# Designing an antibody Fv against a bacterial mRNA interferase

Target, mRNA interferase: MKRGEIRWANLPGPTGSGPGHRRPVLVVQSNPFNQSRIATVIVAVITSNLALAEAPGNVRLSKRDSGLSRPSTINVSQLVTLDRALLGERVGVLPAVILARVDDGLRLIIGV

Starting Fv, with heavy and light chains each numbered sequentially: VH: QVQLQESGPGLVKPSQTLSLTCTVSAYSITDRYGWNWIRQHPGKGLEWIGYIHYSGKTFYNPSLKSRVTISRDTSKNQFSLKLSSVTAADTAVYYCARRGSNEYFDSWGQGTTLTVSS VL: DIQMTQSPSSLSASVGDRVTITCRASQNIYKELAWYQQKPGKVPKPLIYSASTLDSGVPSRFSGSGSGTDFTLTISSLQPEDVATYFCHQSASENETFGAGTKLELK

This is the structural model for those sequences.
């Protein structure tokens, strides 16, 4: 997998012991780490809650750009470290211009 | 400027399969956008049937899903609709349409009338 | 499925009148709403997307507003060429749905 890919993932429940939720996620981990033997991957959660697209740094994601069945929001404030084995099928790859907006949102949220 | 043109039979018998084709010009169906089928019943509103994404992934109206298949022929730059087991309720004007990034139908074909009659 | 209820189903208005057409969604659709104009014997033409953004080439007398469940299309000063049926369309869910339409006629 590579940075900028949208994939299905099984996210753990809020307590870590409940049933997981299948969610689309955006791979935001850098490719040198993606190409290494590291067992984990850092992702941003994608949600169909479009109210979150109004939050600073978040990015609205069209069906065209995502390949998902409904419009969605890339939630840059919901970063999750997952076991690589929890990543599933690739949905699509973000256009570079959209990934650049995500990069701006990540810088804003993380303070770097 | 993208152009879309529907083609197919004007008349289909009940219980048969409707087959329509949309020929797209001035834009590749595999490059970007979604490619939709929409129908309009006589004197009534519009109904979305489904679409094929430029990646080849398909999405269908759940009320039609058991009867509908949307496919494409990338070598001819065409996408097609098959609707099986048709009844009089399937009589409509059928449009093909392009979906843009803002999720509205920004380009429409001229429409083709399909009548289901014995 | 998200039901889209348009009102009124028809109306008559005079040239120069302000015309208001409403569309209500059965569930929150945020701003994922478009308006289309269909003149008799013609194909639907897009007017507005994302609830309030005019499509290219649409006259400025058309405007859209709303979010969530309640949406409005307004024609600030009706012109004779605005005689048409108007449809709203939601794209927030997997099954996209249209309103039943509002037929606008000259008085």
């Amino acid at each position: 997998m590579k940075r900028g890919e949208i994939r299905w993932a099984n996210l753990p429940g809020p307590t870590g012991s409940g049933p997981g939720h299948r969610r689309p996620v955006l791979v935001v981990q850098s490719n040198p780490f993606n190409q290494s033997r590291i067992a984990t991957v850092i992702v941003a959660v994608i949600t169909s809650n479009l109210a979150l697209a109004e939050a600073p740094g978040n990015v609205r994601l069209s069906k065209r750009d995502s390949g998902l069945s409904r419009p969605s929001t890339i939630n840059v404030s919901q970063l999750v470290t997952l076991d690589r084995a929890l990543l599933g099928e690739r949905v699509g790859v973000l256009p570079a211009v959209i990934l650049a907006r995500v990069d701006d949102g990540l810088r804003l949220i993380i303070g770097v | 400027q993208v152009q879309l043109q529907e083609s197919g039979p004007g008349l289909v018998k009940p219980s048969q399969t409707l087959s329509l084709t949309c020929t797209v010009s001035a834009y590749s169906i595999t490059d970007r956008y979604g490619w939709n089928w929409i129908r309009q019943h006589p004197g009534k509103g519009l109904e979305w049937i489904g679409y094929i994404h430029y990646s080849g992934k398909t999405f269908y109206n759940p009320s039609l899903k058991s009867r509908v298949t949307i496919s494409r022929d990338t070598s001819k730059n065409q996408f097609s609709l098959k609707l099986s087991s048709v009844t009089a309720a399937d009589t409509a004007v059928y449009y093909c349409a392009r979906r843009g990034s803002n999720e509205y139908f920004d380009s429409w074909g001229q429409g083709t009338t399909l009548t289901v009659s014995s | 499925d998200i039901q889209m209820t348009q009102s009124p189903s028809s109306l008559s208005a005079s040239v120069g009148d302000r015309v208001t057409i409403t569309c209500r969604a059965s569930q929150n659709i945020y701003k994922e709403l478009a308006w289309y104009q269909q003149k008799p014997g013609k194909v639907p033409k897009p007017l507005i997307y994302s609830a309030s953004t005019l499509d290219s080439g649409v006259p400025s007398r058309f405007s859209g507003s709303g979010s969530g469940t309640d949406f409005t299309l307004t024609i600030s000063s009706l012109q004779p060429e605005d005689v048409a049926t108007y449809f709203c369309h939601q794209s927030a869910s997997e099954n996209e749905t249209f309103g039943a339409g509002t037929k606008l006629e000259l008085k």

All structures and binding outcomes here are predicted by a model, and none has been measured.

## 1. Heavy R32→F

Problem: Heavy R32 forms a salt bridge with target D65 but lies against the like-charged target R64. What does heavy R32→F do?

Solution: By the model, the mutant is about as likely to bind, so the starting design remains the incumbent, the best so far. F32 rests on target R64 and hydrogen-bonds to it through its own backbone. Losing a repulsion may offset losing the salt bridge.

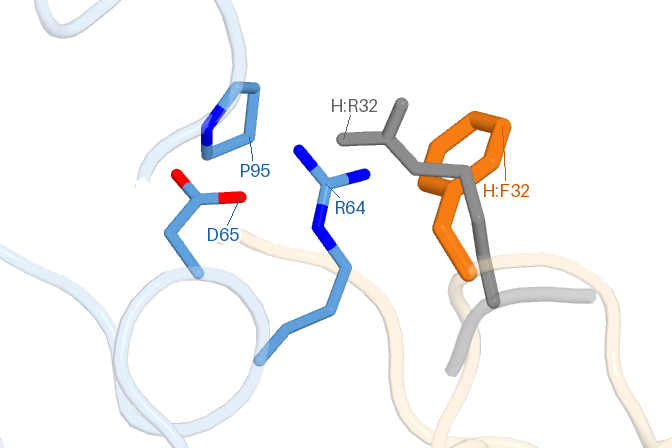
Heavy R32→F, with the old side chain gray, the new one orange, and target R64, D65 and P95 blue. Each close-up shows one of several predicted models, with close polar atoms joined by dashes; some don't hold up in repeat predictions, and the text doesn't count them.

## 2. Heavy Y54→K / heavy R99→E / light S93→L

Problem: Heavy Y54 contacts target R64 and hydrogen-bonds to its backbone, heavy R99 sits near target K63, and light S93 grazes target K63, S69 and R70. How does changing all three fare?

Solution: The model finds this mutant more likely to bind, and it becomes the incumbent. E99 forms a salt bridge with target R64, while L93 meets target R70 and makes a backbone hydrogen bond to K63. K54 keeps only faint contacts. Reversing the charge beside two basic target residues is a plausible cause, though no change is isolated.

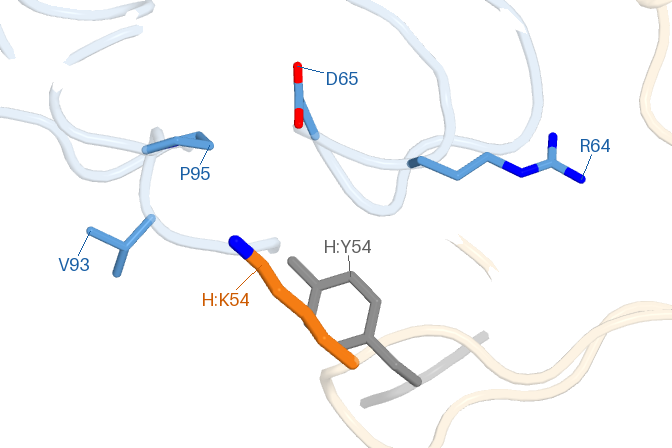
Heavy Y54→K beside target R64, D65, V93 and P95.

## 3. Heavy N36→G

Problem: Heavy N36 hydrogen-bonds to target R64. What happens when glycine removes its side chain?

Solution: Predicted binding is essentially unchanged, and the incumbent stays. G36 makes no lasting target contact, which suggests that the hydrogen bond is dispensable.

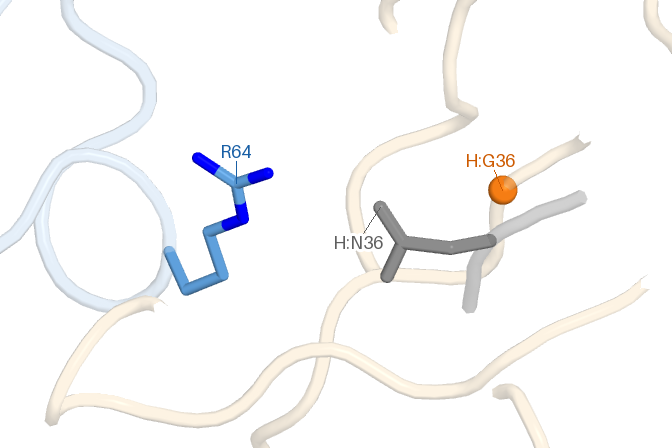
Heavy N36→G beside target R64.

## 4. Heavy Y51→R / heavy K54→Y

Problem: Heavy Y51 lies against target R64, and heavy K54 brushes target R64, D65 and P95. What do arginine and tyrosine do in their places?

Solution: Binding becomes far less likely, by the model, and both changes are dropped. R51 sits near the positive charges of target K63 and R64, while Y54 makes only glancing contacts. In this setting, trading aromatic packing for repulsion probably hurts.

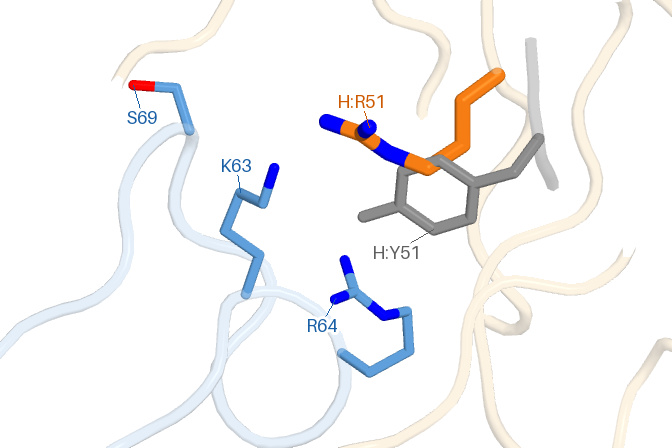
Heavy Y51→R with target K63, R64 and S69.

## 5. Heavy E103→D / light E94→T

Problem: Heavy E103 forms salt bridges with target R60 and R64, contacts S62 and K63, and hydrogen-bonds to the K63 backbone. Light E94 touches target S69. What follows from shortening both?

Solution: The model rates binding about equally likely, leaving the incumbent in place. D103 loses the bridge to target R64 but keeps the other contacts, and T94 adds a hydrogen bond to target S69. A shorter acid seems adequate at heavy 103, at least in this pairing.

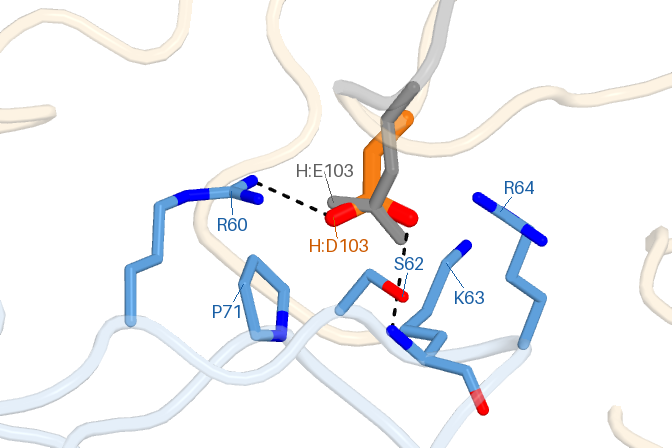
Heavy E103→D among target R60, S62, K63, R64 and P71.

## 6. Heavy K54→Y / heavy E103→D / light E32→N

Problem: Heavy K54 skims the target, heavy E103 pairs with target R60 and R64, and light E32 pairs with target R60 while touching L50. How does this combination compare?

Solution: This mutant is far less likely to bind, by the model, and is set aside. N32 only hydrogen-bonds to target R60, D103 again loses target R64, and Y54 bonds to the backbones of target D65 and V93. Since D103 is tolerated in mutant 5, the lost light-chain charge is a reasonable suspect, though Y54 may contribute.

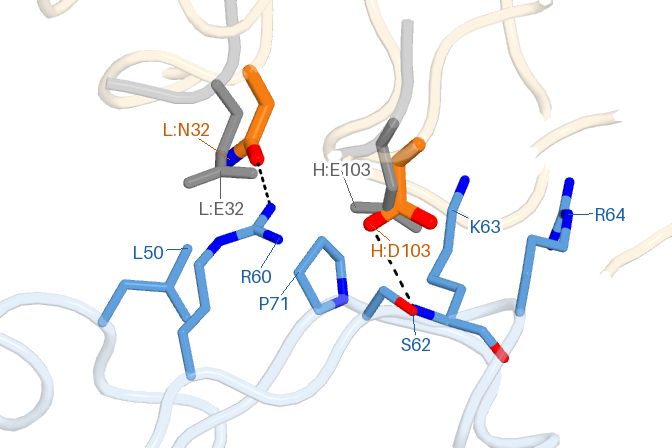
Heavy E103→D / light E32→N with target L50, R60, S62, K63, R64 and P71.

## 7. Heavy Y33→N / heavy F59→G / heavy E103→Y

Problem: Heavy Y33 grazes target R64, heavy F59 rests on target S69, and heavy E103 bridges target R60 and R64. What do these replacements bring?

Solution: The model makes binding far less likely, so the incumbent holds. It cannot place the mutant reliably, leaving the new contacts unknown. Removing the acid or the phenylalanine's packing could be responsible, but the changes cannot be separated.

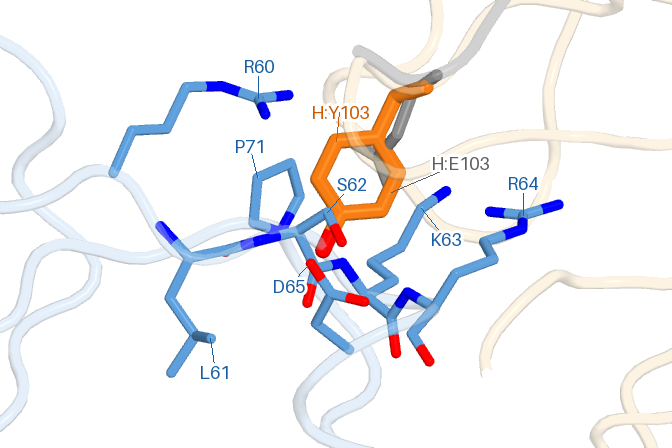
Heavy E103→Y, overlaid on the incumbent's pose, with target R60, L61, S62, K63, R64, D65 and P71.

## 8. Heavy R32→K / heavy Y33→W / heavy E103→I

Problem: Heavy R32 pairs with target D65, heavy Y33 just reaches target R64, and heavy E103 engages target R60 and S62 through R64. What is expected of this mutant?

Solution: It is far less likely to bind, by the model, and is not kept. Again no dependable structure of the complex emerges. Mutants 7 and 8 both remove the acid at heavy 103, suggesting that this basic patch needs it, although both also alter heavy 33.

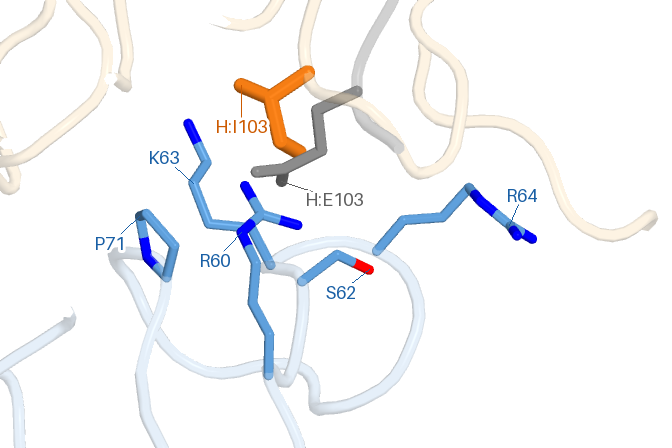
Heavy E103→I with target R60, S62, K63, R64 and P71.

## 9. Heavy Y33→D / light A92→P / light L93→I

Problem: Heavy Y33 brushes target R64, and light A92 brushes target R70 and P71. Light L93 contacts target R70 and makes a backbone hydrogen bond to K63. Where do these changes lead?

Solution: By the model, binding is less likely, and the incumbent remains. D33 gains a salt bridge with target R64 and P92 a backbone hydrogen bond to target R70, but I93 loses nearly all of leucine's contacts. That loss, or proline's constraint on the loop, may outweigh the gains.

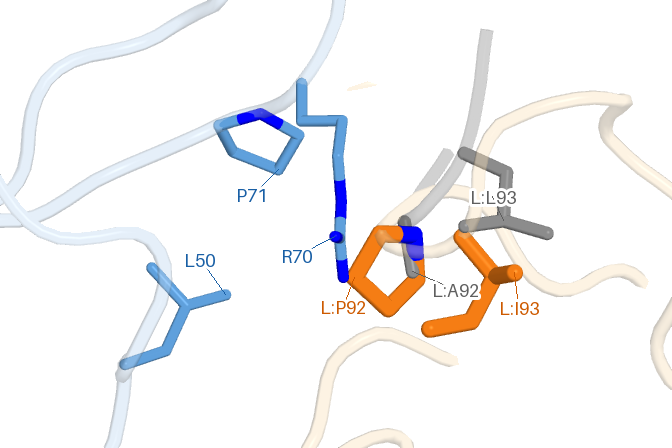
Light A92→P / light L93→I near target L50, R70 and P71.

## 10. Light Y30→R

Problem: Light Y30 lies against target L50. What does arginine do here?

Solution: The mutant is predicted to be far less likely to bind, so tyrosine stays. R30 contacts target L50 and A51 and adds a salt bridge with target E54, so the contacts alone do not explain the drop. Perhaps a ring suits this largely nonpolar patch better than a flexible, charged side chain.

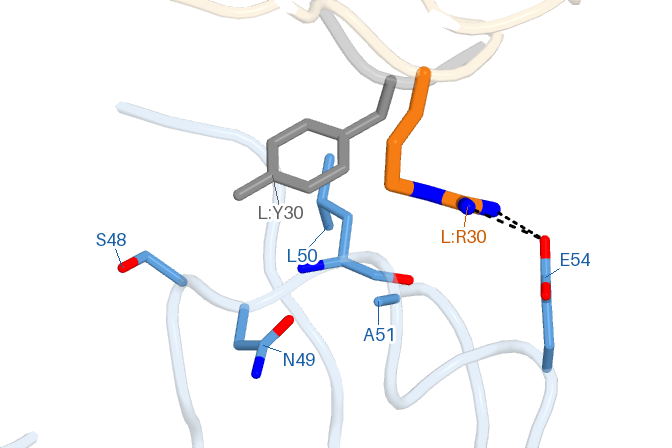
Light Y30→R beside target S48, N49, L50, A51 and E54.

## 11. Light A92→P

Problem: Light A92 makes faint contact with target R70 and P71. How does proline fare on its own?

Solution: The model judges the mutant less likely to bind, and alanine is retained. P92 makes a backbone hydrogen bond to target R70 and sits against P71, gains that do not account for the result. Proline may restrict the loop unfavorably, which could also contribute to the outcome of mutant 9.

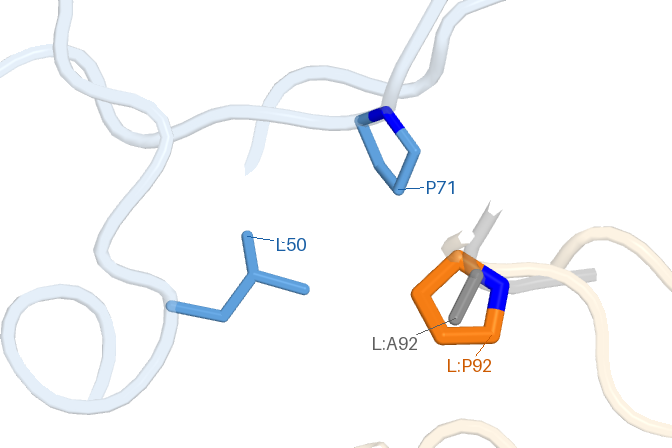
Light A92→P near target L50 and P71.

## 12. Heavy G34→L

Problem: Heavy G34 hardly reaches target R64. What comes of putting leucine there?

Solution: Binding is more likely, by the model, and this mutant becomes the incumbent. L34 nestles against target K63 and R64, while heavy E103 gains a salt bridge with target K63 and contact with P71. Lysine and arginine have long hydrocarbon stems, so leucine probably fills space beside them and may help position their charged tips.

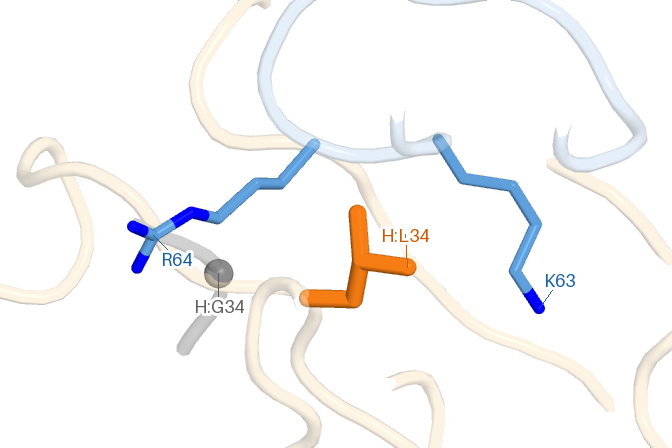
Heavy G34→L beside target K63 and R64.

## 13. Heavy N102→Q / light Y30→F / light S91→D

Problem: Heavy N102 has no stable target contact, light Y30 covers target N49, L50 and A51, and light S91 grazes target P71. What is the effect of changing them together?

Solution: The predicted likelihood of binding hardly moves, and the incumbent stays. Q102 remains unengaged, F30 covers the same patch, and D91 forms a salt bridge with target K63. The tyrosine hydroxyl appears unnecessary, and the added bridge brings no evident net benefit.

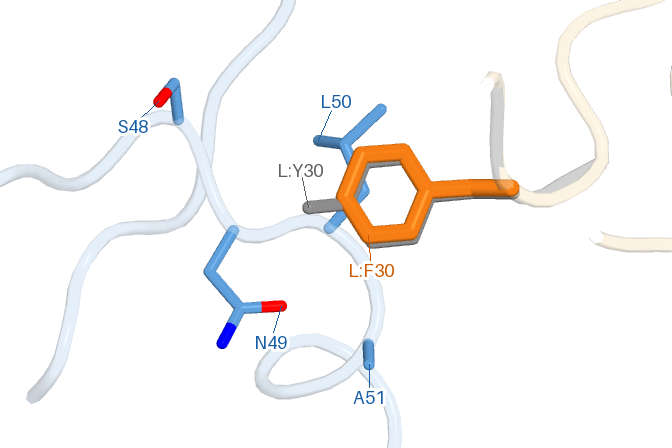
Light Y30→F with target S48, N49, L50 and A51.

## 14. Heavy K54→Y

Problem: Heavy K54 now only brushes target R64. What does restoring the original tyrosine do?

Solution: By the model, the mutant is about as likely to bind as the incumbent, which is kept. Y54 settles against target R64, but heavy H53 stops packing there and heavy R32 loses its backbone hydrogen bond to it. H53 gains a bond to the target K63 backbone. These exchanges seem to cancel.

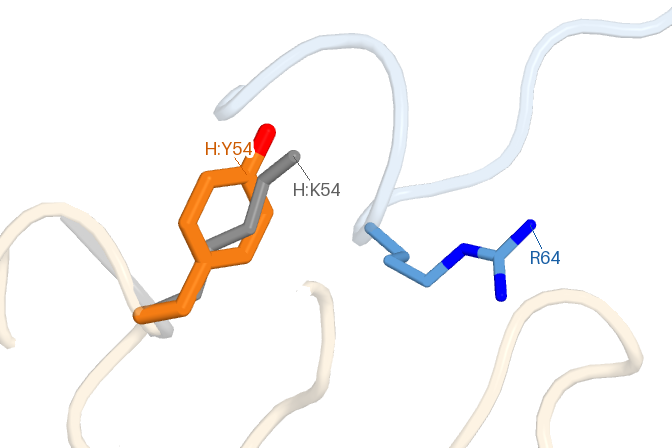
Heavy K54→Y beside target R64.

## 15. Heavy Y51→R / heavy K54→Y

Problem: With heavy L34 present, heavy Y51 skims target K63, L68 and S69, and heavy K54 skims target R64. How do the changes of mutant 4 fare on this incumbent?

Solution: This time the mutant is more likely to bind, by the model, and takes over as incumbent. R51 lies along target K63 despite their like charges and hydrogen-bonds to the target S69 backbone. Y54 contacts target R64.

Since Y54 alone makes little difference, R51 appears to supply the gain, alone or with it. Only heavy L34 separates this design from mutant 4. It may rearrange the site so that arginine avoids target R64 and displaces little useful packing.

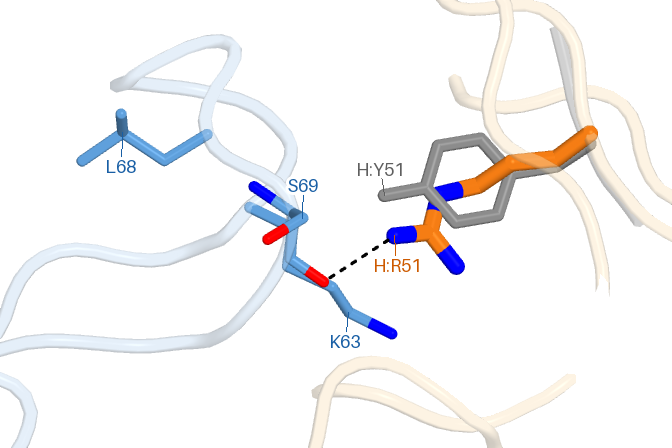
Heavy Y51→R with target K63, L68 and S69.

## 16. Light L93→F

Problem: Light L93 now has only glancing contact with target S69 and R70. What does phenylalanine do in its place?

Solution: The model sees binding as neither more nor less likely, and leucine stays. F93 leans on target R70, but that extra contact apparently adds little.

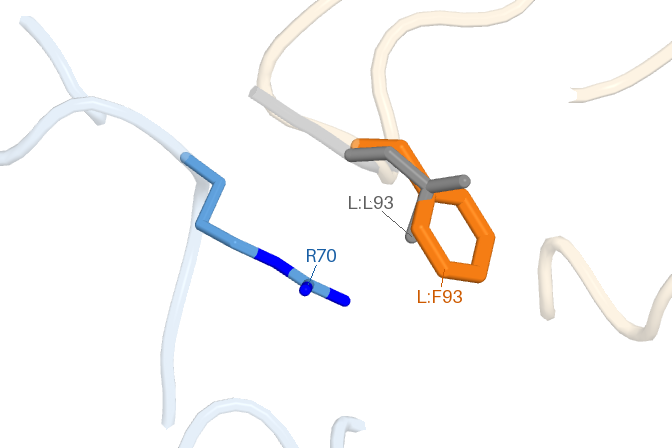
Light L93→F beside target R70.

## 17. Heavy H53→Y / heavy G100→Y / light Y30→V

Problem: Heavy H53 contacts target R64 and G67 and hydrogen-bonds to the R64 backbone. Heavy G100 grazes target R64, and light Y30 covers target N49, L50 and A51. How does this mutant compare?

Solution: It is less likely to bind, by the model, and the incumbent stands. Y53 shifts its hydrogen bond to the target L68 backbone, Y100 still scarcely touches, and V30 loses target N49. Heavy R32 trades its salt bridge for backbone hydrogen bonds, heavy L34 loses target R64, and heavy R51 loses its bond to target S69. Disturbed heavy-chain contacts and the missing light-chain ring may share the cost.

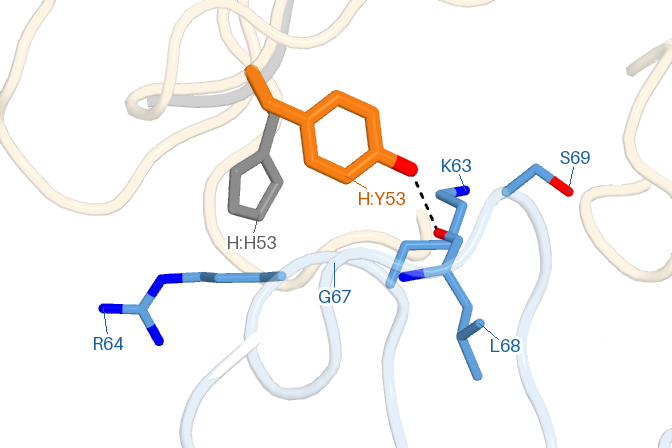
Heavy H53→Y among target K63, R64, G67, L68 and S69.

## What this target wants

The best design overall is mutant 15, which the model finds far more likely to bind than the start. It carries heavy G34→L / heavy Y51→R / heavy R99→E / light S93→L, with heavy 54 back at tyrosine.

Its sequence: VH: QVQLQESGPGLVKPSQTLSLTCTVSAYSITDRYLWNWIRQHPGKGLEWIGRIHYSGKTFYNPSLKSRVTISRDTSKNQFSLKLSSVTAADTAVYYCAREGSNEYFDSWGQGTTLTVSS VL: DIQMTQSPSSLSASVGDRVTITCRASQNIYKELAWYQQKPGKVPKPLIYSASTLDSGVPSRFSGSGSGTDFTLTISSLQPEDVATYFCHQSALENETFGAGTKLELK

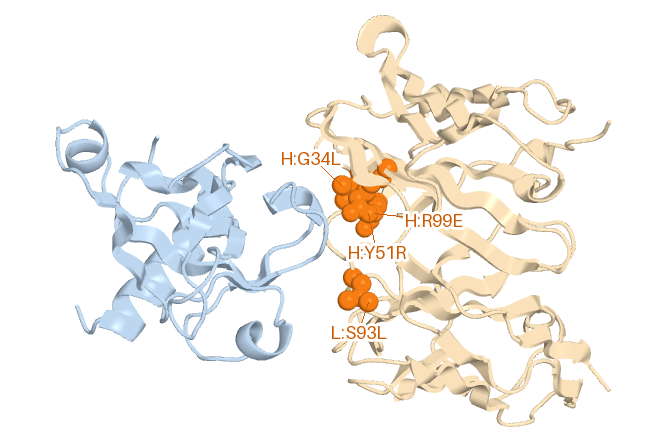
The final complex, with the target pale blue, the binder pale orange, and side chains that differ from the start as orange spheres.

The predictions favor acids facing the target's basic patch of R60, K63 and R64. In the final design, heavy E103 and light E32 pair with target R60, while heavy E99, heavy E103 and light E96 pair with target K63. Aspartate appears acceptable at heavy 103.

They also favor packing around those charges. Heavy L34 supplies a hydrophobic surface for target K63 and R64, and heavy H53, Y54 and S101 also contact R64. Heavy R51, tested together with Y54, is favored only once L34 is present. It joins heavy K57 and F59 along the target loop from G67 to S69. At light 30, the model prefers an aromatic ring over target N49, L50 and A51.

The predictions argue against arginine at light 30 and proline at light 92, each tested alone. They also discourage removing the acid at heavy 103 or light 32, though that evidence comes from combined changes. An added salt bridge or hydrogen bond does not by itself make predicted binding more likely, so each change needs judging alongside its neighbors.